# Designing a nanobody against a bacterial anti-sigma factor antagonist

The target, a bacterial anti-sigma factor antagonist: MNFDVTEERGVILIILNGEMVGGPDATALSEKLHDLITDNKKKIMLDMSEVRWMNSSGLGILIGALNTIRKADGNLKLFGLTDKPRHLLKITQLDKVFDICQTKEEAIDQFV

The starting nanobody, numbered sequentially rather than by an antibody scheme: QVQLQESGGGLVQAGGSLRLSCAASGTILSNFLNGWYRQAPGKEREFVATILNSGRTLYADSVKGRFTISRDNAKNTVYLQMNSLKPEDTAVYYCAVFDLGPRFRSYWGQGTQVTVSS

Co-folded model of the target and the binder:
């Protein structure tokens, strides 16, 4: 898994590519999130539209991101969930813990 | 033959504490996502807390700051420490284990009753 970071209308967009299964990419994402928090960038959205598969280590990446951002009084939104990640979140009921939007524009608008 | 056995429920006064335990056999808890869920009479089962194989945790907003999930890998047991209990916490509490591999599987205990009196 790799990721790209950009900013749109005052909200940080992190675009995830590939499978969320853990490994070095989790470390890189965690380090990036800490850098963003240090730079007072606390409005963050994850684009998951190119993530076709996720396991428990991948869920750990999402939970780690949520915990990091919440500790800094920030907000994390997810959008573009595909079938496998959506199913995983639903059967664990973690879809009720994460702030999930349908589209990028919906996520940006909710940050106002 | 995965078996999950909850214990530690009971009757407690509001403001009190309880510690729930979930002992597992037929599986190794630290290989999977472990969670606590609860169901009050007439309501749907709801998420309470989870602990990942990495040890990372997540809580429902309604219990954050009051409940703590933990796991003792040597005893193959997951715990829920419940502090500052409220009548709204009254429910049957279930331990669950999720195998999130290619075939999603979940395993559930029989539940333990927690009753918080005002």
């Amino acid at each position: 898994m790799n990721f790209d970071v950009t900013e749109e209308r005052g909200v940080i967009l992190i675009i995830l590519n590939g499978e969320m299964v853990g490994g070095p990419d989790a470390t890189a994402l965690s380090e990036k999130l800490h850098d963003l928090i240090t730079d007072n960038k606390k409005k963050i959205m994850l684009d998951m539209s190119e993530v076709r598969w996720m396991n428990s280590s991948g869920l750990g990446i999402l939970i780690g991101a949520l915990n990091t951002i919440r500790k800094a009084d920030g907000n994390l939104k997810l959008f573009g969930l595909t079938d496998k990640p959506r199913h995983l979140l639903k059967i664990t009921q973690l879809d009720k813990v994460f702030d999930i939007c349908q589209t990028k524009e919906e996520a940006i608008d909710q940050f106002v | 033959q995965v078996q999950l056995q909850e214990s530690g429920g009971g009757l407690v006064q509001a403001g009190g504490s309880l510690r729930l335990s979930c002992a597992a056999s037929g599986t190794i808890l630290s290989n999977f996502l472990n969670g606590w869920y609860r169901q009050a009479p007439g309501k749907e089962r709801e998420f309470v807390a989870t602990i990942l194989n990495s040890g990372r945790t997540l809580y429902a907003d309604s219990v954050k700051g009051r409940f703590t999930i933990s796991r003792d890998n040597a005893k193959n047991t997951v715990y829920l420490q419940m502090n500052s209990l409220k009548p709204e916490d009254t429910a049957v509490y279930y331990c669950a284990v999720f195998d999130l591999g290619p075939r999603f599987r979940s395993y559930w205990g029989q539940g333990t009753q927690v009753t918080v009196s005002s």

Every structure and outcome here comes from computational prediction, and binding has not been measured.

## CDR2 and CDR3 against the target helices

What does a larger hydrophobic side chain do in CDR2? The starting nanobody is the first template, and the replacement is L52F. Binder L52 rests against L59 and I63 in a target helix.

Result: Predicted binding is much weaker, and the template keeps L52. The mutant has no reliable modelled position on the target, so its contacts cannot be read. A rigid ring may be too bulky for a space that accepts leucine.

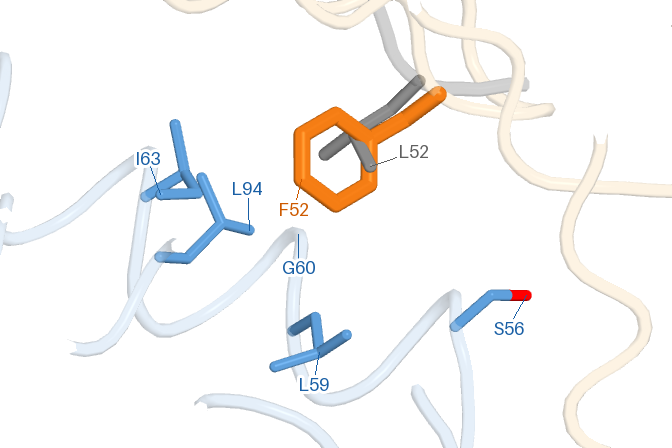
L52F near target S56, L59, G60, I63 and L94, with the old side chain in gray, the new one in orange and target residues in blue. Each close-up shows one of several predicted models, with close polar atoms joined by dashes; only those that persist from model to model count as bonds in the text.

How does an aromatic ring fare in place of a CDR3 leucine? L100Y replaces a side chain that lies against target S56 and L88.

Result: The replacement is expected to hurt, so L100 stays. The placement of this mutant is also too uncertain to show what tyrosine touches. Its extra size is a possible cause.

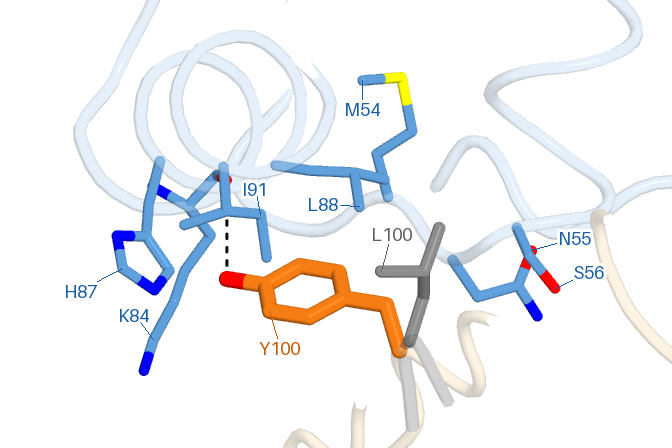
L100Y among target M54, N55, S56, K84, H87, L88 and I91.

What follows from adding a hydroxyl to an existing ring? F104Y does this in CDR3, where binder F104 contacts target H87 and I91.

Result: The mutant scores far above the template and takes its place. Y104 keeps the old contacts, reaches target W53 and L88, and forms a hydrogen bond to the backbone of target M54. Backbone groups in a loop are often free to take a partner, and the hydroxyl probably uses this to link the target's loop with the helix under the ring.

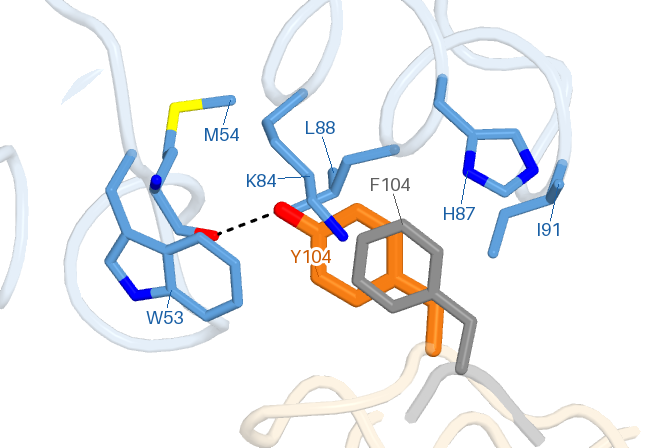
F104Y with target W53, M54, K84, H87, L88 and I91.

Does binder position 98 call for a ring, or just a hydrophobic group? F98L puts leucine in place of a CDR3 phenylalanine that leans on target T92.

Result: Predicted binding is far weaker, and F98 is retained. L98 still touches target T92, and binder R56 gains a contact with target G60. However, binder Y104 loses both its hydrogen bond to target M54 and its contact with target L88. This suggests that the F98 ring helps hold the rest of CDR3 in position.

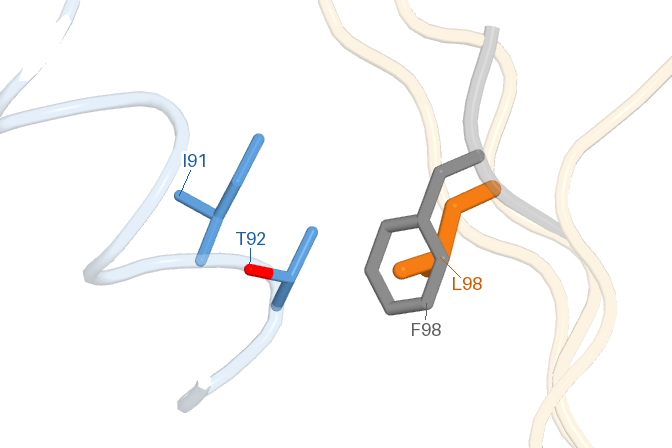
F98L beside target I91 and T92.

What happens when a CDR3 glycine acquires a small polar side chain? The replacement is G101N, at a residue that only grazes target W53.

Result: This mutant scores below the template, which keeps G101. N101 makes the same faint contact with target W53, so the contacts do not explain the drop. Glycine may allow a loop shape that is harder for other residues to adopt.

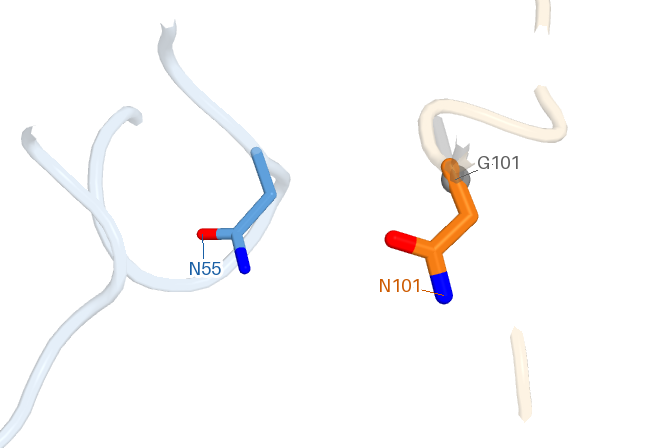
G101N next to target N55.

How does a shorter side chain do at binder position 100? L100V trims the leucine that meets target S56 and L88.

Result: Shortening it is expected to hurt, and leucine remains. V100 touches target N55 as well as S56 and L88, so no lost contact accounts for the outcome. Valine branches close to the backbone and may fit the same surface less comfortably.

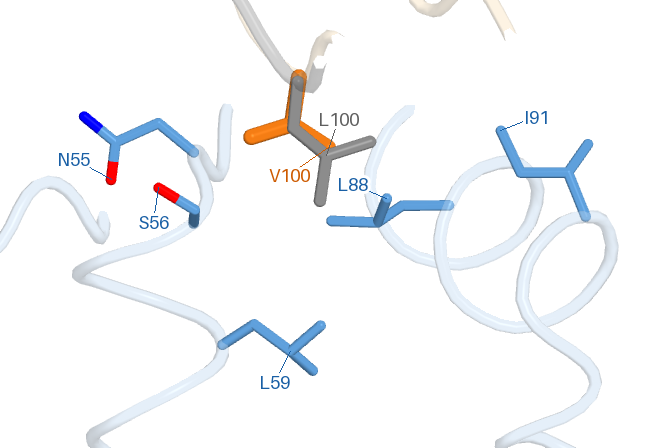
L100V with target N55, S56, L59, L88 and I91.

What does a flexible amide do in place of the tyrosine? Y104Q replaces a residue that contacts target W53, H87, L88 and I91 and hydrogen bonds to the target M54 backbone.

Result: Predicted binding is weaker, so Y104 stays. Q104 hydrogen bonds to target H87 and lies against H87 and I91, but gives up target W53, M54 and L88. The backbone hydrogen bond from binder R45 to target Q93 also disappears. The new polar bond apparently cannot make up for the reduced hydrophobic packing and the lost bonds.

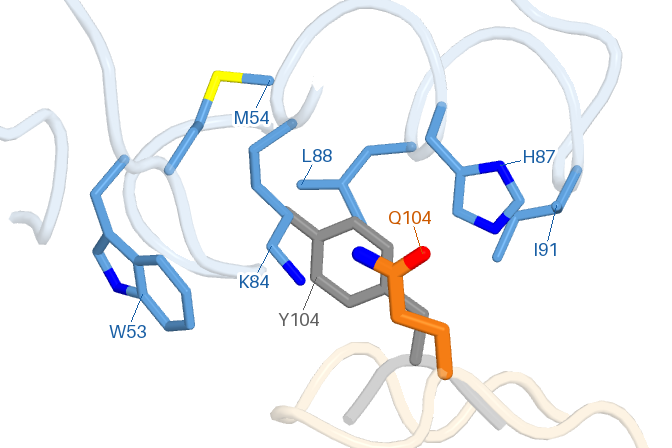
Y104Q among target W53, M54, K84, H87, L88 and I91.

## CDR2 beside target I63

What is the effect of exchanging a charged CDR2 residue for a nonpolar one? The replacement is R56L. In the current template, binder R56 lies along target I63 and G64.

Result: The exchange is expected to help, and L56 joins Y104 in the template. Leucine sits against target G60 and I63. A glycine leaves a shallow hollow on a helix, and next to an isoleucine that surface plausibly suits a compact hydrophobic group better than an arginine with no salt bridge to the target.

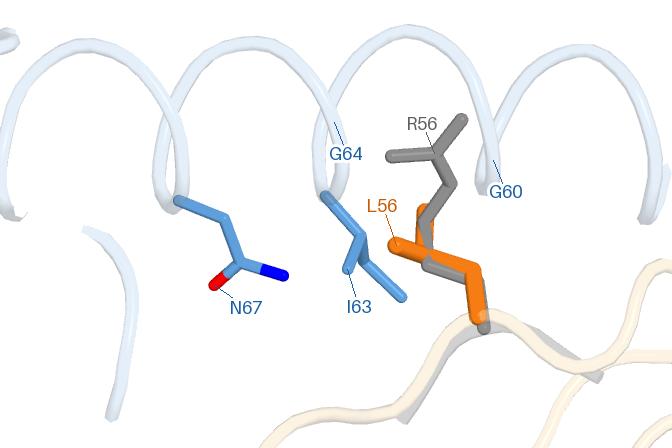
R56L facing target G60, I63, G64 and N67.

## CDR3 near the target's W53 loop

How does a negative charge fare at binder position 101? G101D puts aspartate where glycine brushes target W53.

Result: The mutant scores below the template and is set aside. D101 contacts target N55, while binder L100 picks up target I91 and T92. These gains do not explain the outcome. The cost may lie in losing glycine's backbone freedom, perhaps together with partly burying a charge.

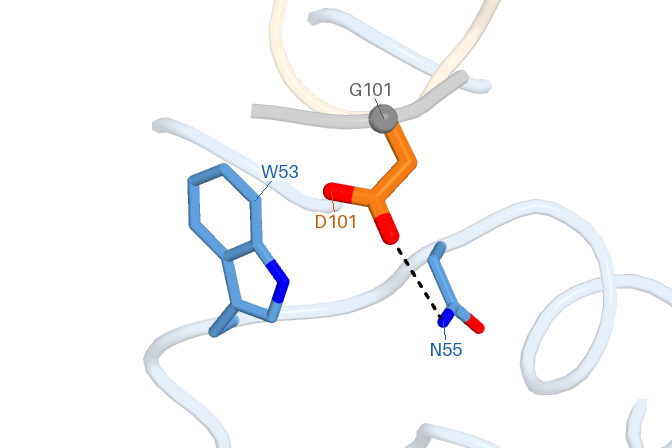
G101D beside target W53 and N55.

What if binder position 104 is hydrophobic but has no ring? Y104L replaces a tyrosine that, in this template, touches target W53, K84, H87, L88 and I91 and bonds to the target M54 backbone.

Result: Predicted binding is about the same, and the template keeps Y104. L104 touches only target H87 and L88, and binder L33 loses target L59. In return, binder L100 reaches target T92 and the backbone of binder P102 hydrogen bonds to target K84. These adjustments may offset the losses, so the bond to target M54 does not appear indispensable.

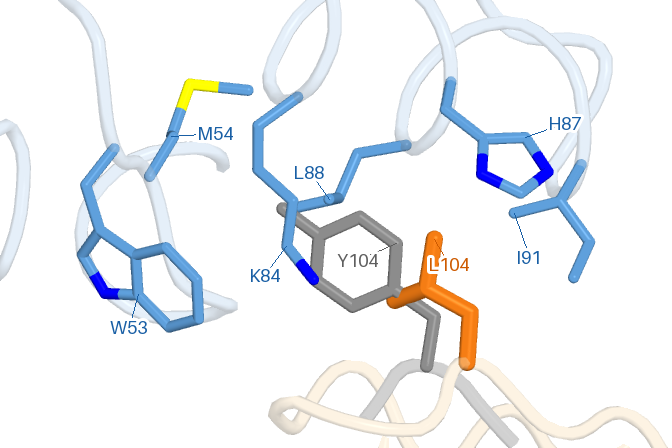
Y104L with target W53, M54, K84, H87, L88 and I91.

What does a long, nonpolar side chain do at binder position 101? G101M replaces the glycine that lies just within reach of target W53.

Result: Methionine is expected to hurt, and G101 stays. M101 finds no consistent partner on the target. Polar, charged and nonpolar replacements all fall short here, which points toward the loop's own preference for glycine.

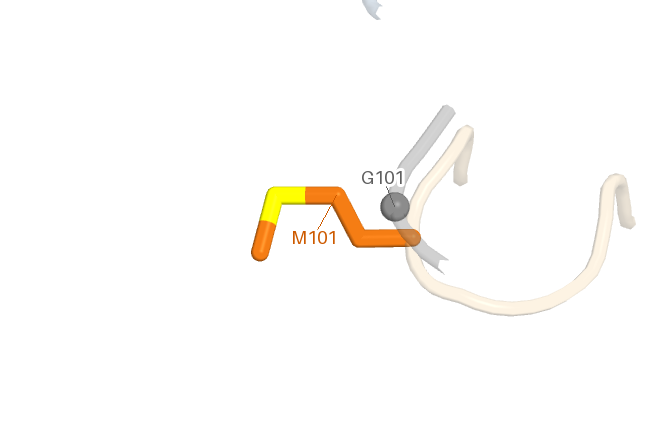
G101M, with no target residue close enough to be drawn.

How does L100Y behave now that the template carries Y104 and L56? Here binder L100 contacts target N55, S56 and L88.

Result: The mutant scores far below the template, so L100 is kept. Y100 touches the same target residues, but binder L56 loses target G60, and the salt bridge between binder D61 and target R70 breaks. Losses so far from CDR3 suggest that the larger ring shifts how the whole nanobody sits.

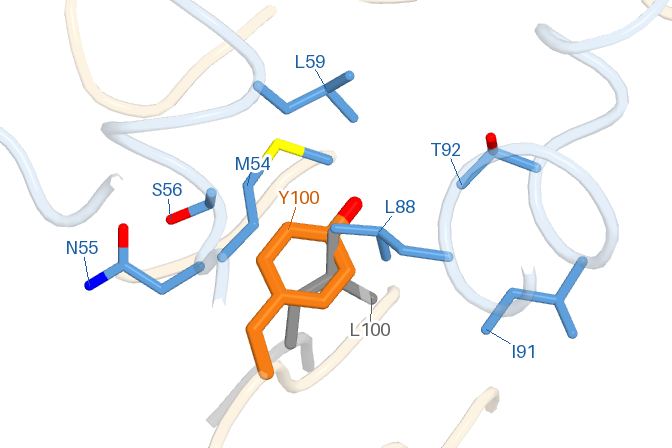
L100Y among target M54, N55, S56, L59, L88, I91 and T92.

## Hydrophobic contacts across the CDRs

What does L52F do with leucine now nearby at binder position 56? In this template, binder L52 rests on target I63.

Result: Predicted binding is again much weaker, and L52 remains. F52 contacts target L59, G60 and I63, while binder L33 loses target L59 and binder L56 loses target G60. The ring seems to take its new contacts from its neighbors, crowding them off the helix.

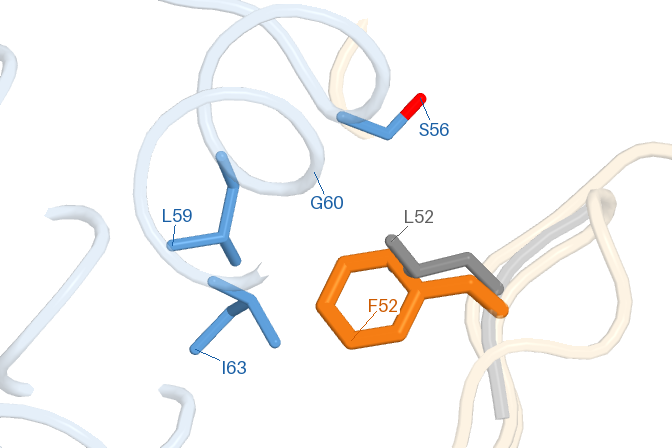
L52F against target S56, L59, G60 and I63.

How much does the tyrosine hydroxyl matter in the current template? Y104F removes it from a residue that meets target W53, K84, H87, L88 and I91 and bonds to the target M54 backbone.

Result: The reversal is expected to hurt, and Y104 is retained. F104 holds on to target K84, H87, L88 and I91 but loses W53 and the M54 bond. Binder L33 also loses target L59. A ring here seems to need the hydroxyl to engage the target loop, and phenylalanine brings none of the compensating contacts seen with leucine.

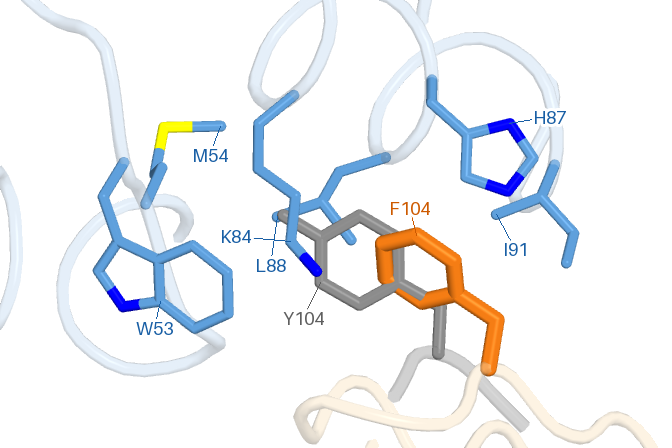
Y104F near target W53, M54, K84, H87, L88 and I91.

What happens when an acid takes the place of a CDR2 leucine? L58D replaces a side chain nestled against target I63 and V97.

Result: This mutant scores far below the template, which keeps L58. No dependable model of the complex emerges, so the new contacts are unknown. A likely cause is that aspartate must shed water to approach nonpolar residues that offer its charge nothing in return.

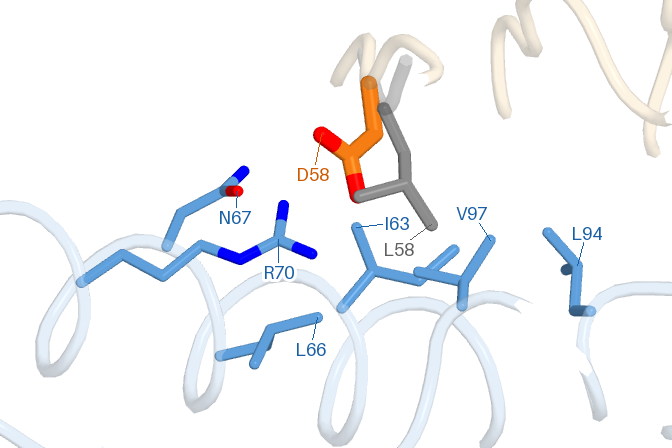
L58D with target I63, L66, N67, R70, L94 and V97.

How does a longer, unbranched side chain do in CDR1? L33M replaces a leucine that touches target L59.

Result: Predicted binding is stronger, and M33 enters the template. Methionine keeps the contact with target L59 and extends to target T92. Its length and flexibility probably let it span the gap between these helices while keeping the patch hydrophobic.

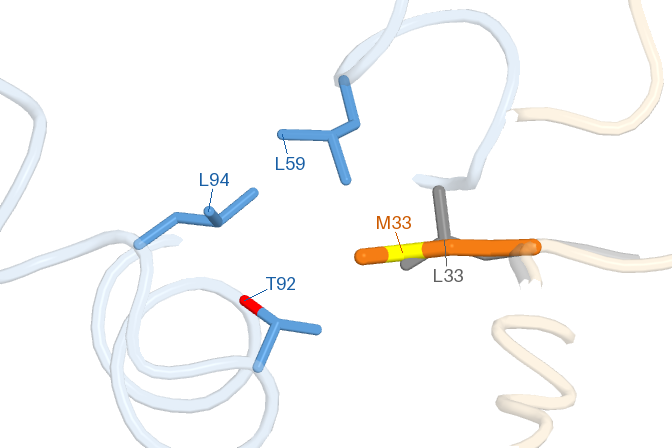
L33M beside target L59, T92 and L94.

What does the largest aromatic side chain do at binder position 100? L100W replaces the leucine lying against target S56 and L88.

Result: Tryptophan is expected to hurt badly, and L100 stays. W100 keeps those contacts and adds target T92, but binder M33 loses target L59. The ring may disturb the methionine's packing. Since valine and tyrosine also score below leucine, this site appears to select for shape as well as hydrophobicity.

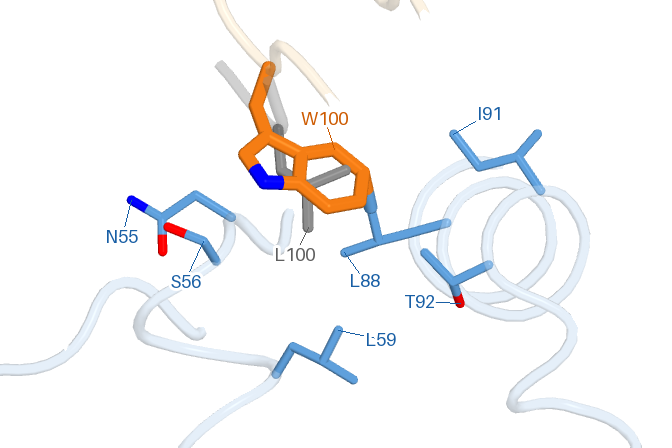
L100W among target N55, S56, L59, L88, I91 and T92.

## The whole interface

The best design carries L33M, R56L and F104Y. It scores far above the starting nanobody, and its interface is modelled with confidence.

Its sequence: QVQLQESGGGLVQAGGSLRLSCAASGTILSNFMNGWYRQAPGKEREFVATILNSGLTLYADSVKGRFTISRDNAKNTVYLQMNSLKPEDTAVYYCAVFDLGPRYRSYWGQGTQVTVSS

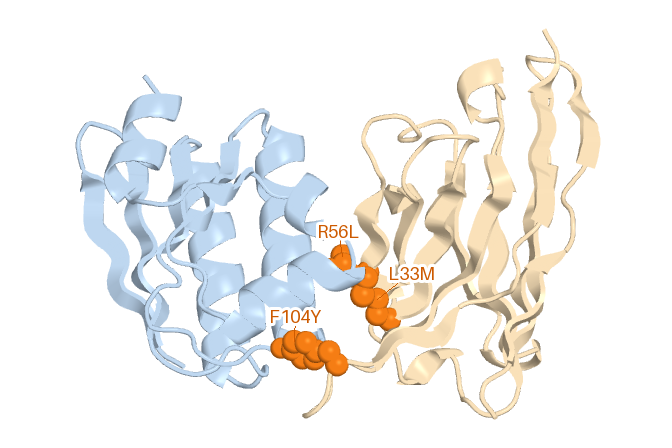
The final complex, with the target in pale blue, the binder in pale orange and the side chains changed by L33M, R56L and F104Y as orange spheres.

The predictions favor a binder that covers the target's helical face with medium-sized hydrophobic side chains. In CDR2, L52, L56 and L58 gather around target I63 and also reach target L59, G60 and L94. In CDR1, a flexible M33 bridges target L59 and T92.

In CDR3, they favor phenylalanine at 98 against target T92, leucine at 100 against target S56 and L88, and glycine at 101. Tyrosine at 104 joins target H87, L88 and I91 to the loop at W53 and M54. Leucine does about as well there, while phenylalanine and glutamine score lower.

Other binder residues complete the modelled interface, although no mutant tests them. F47 covers target L94 and V97, Y37 hydrogen bonds to the backbone of target T92, and the T57 backbone bonds to target N67. Binder E44 and D61 form salt bridges with target K96 and R70, respectively.

The predictions disfavor aromatic bulk at binder positions 52 and 100, valine at 100, leucine at 98, a negative charge at 58 and every side chain tried at 101. Several of these touch more of the target yet score lower, so the replacements to prefer are those that fit their own site and leave their neighbors' contacts in place.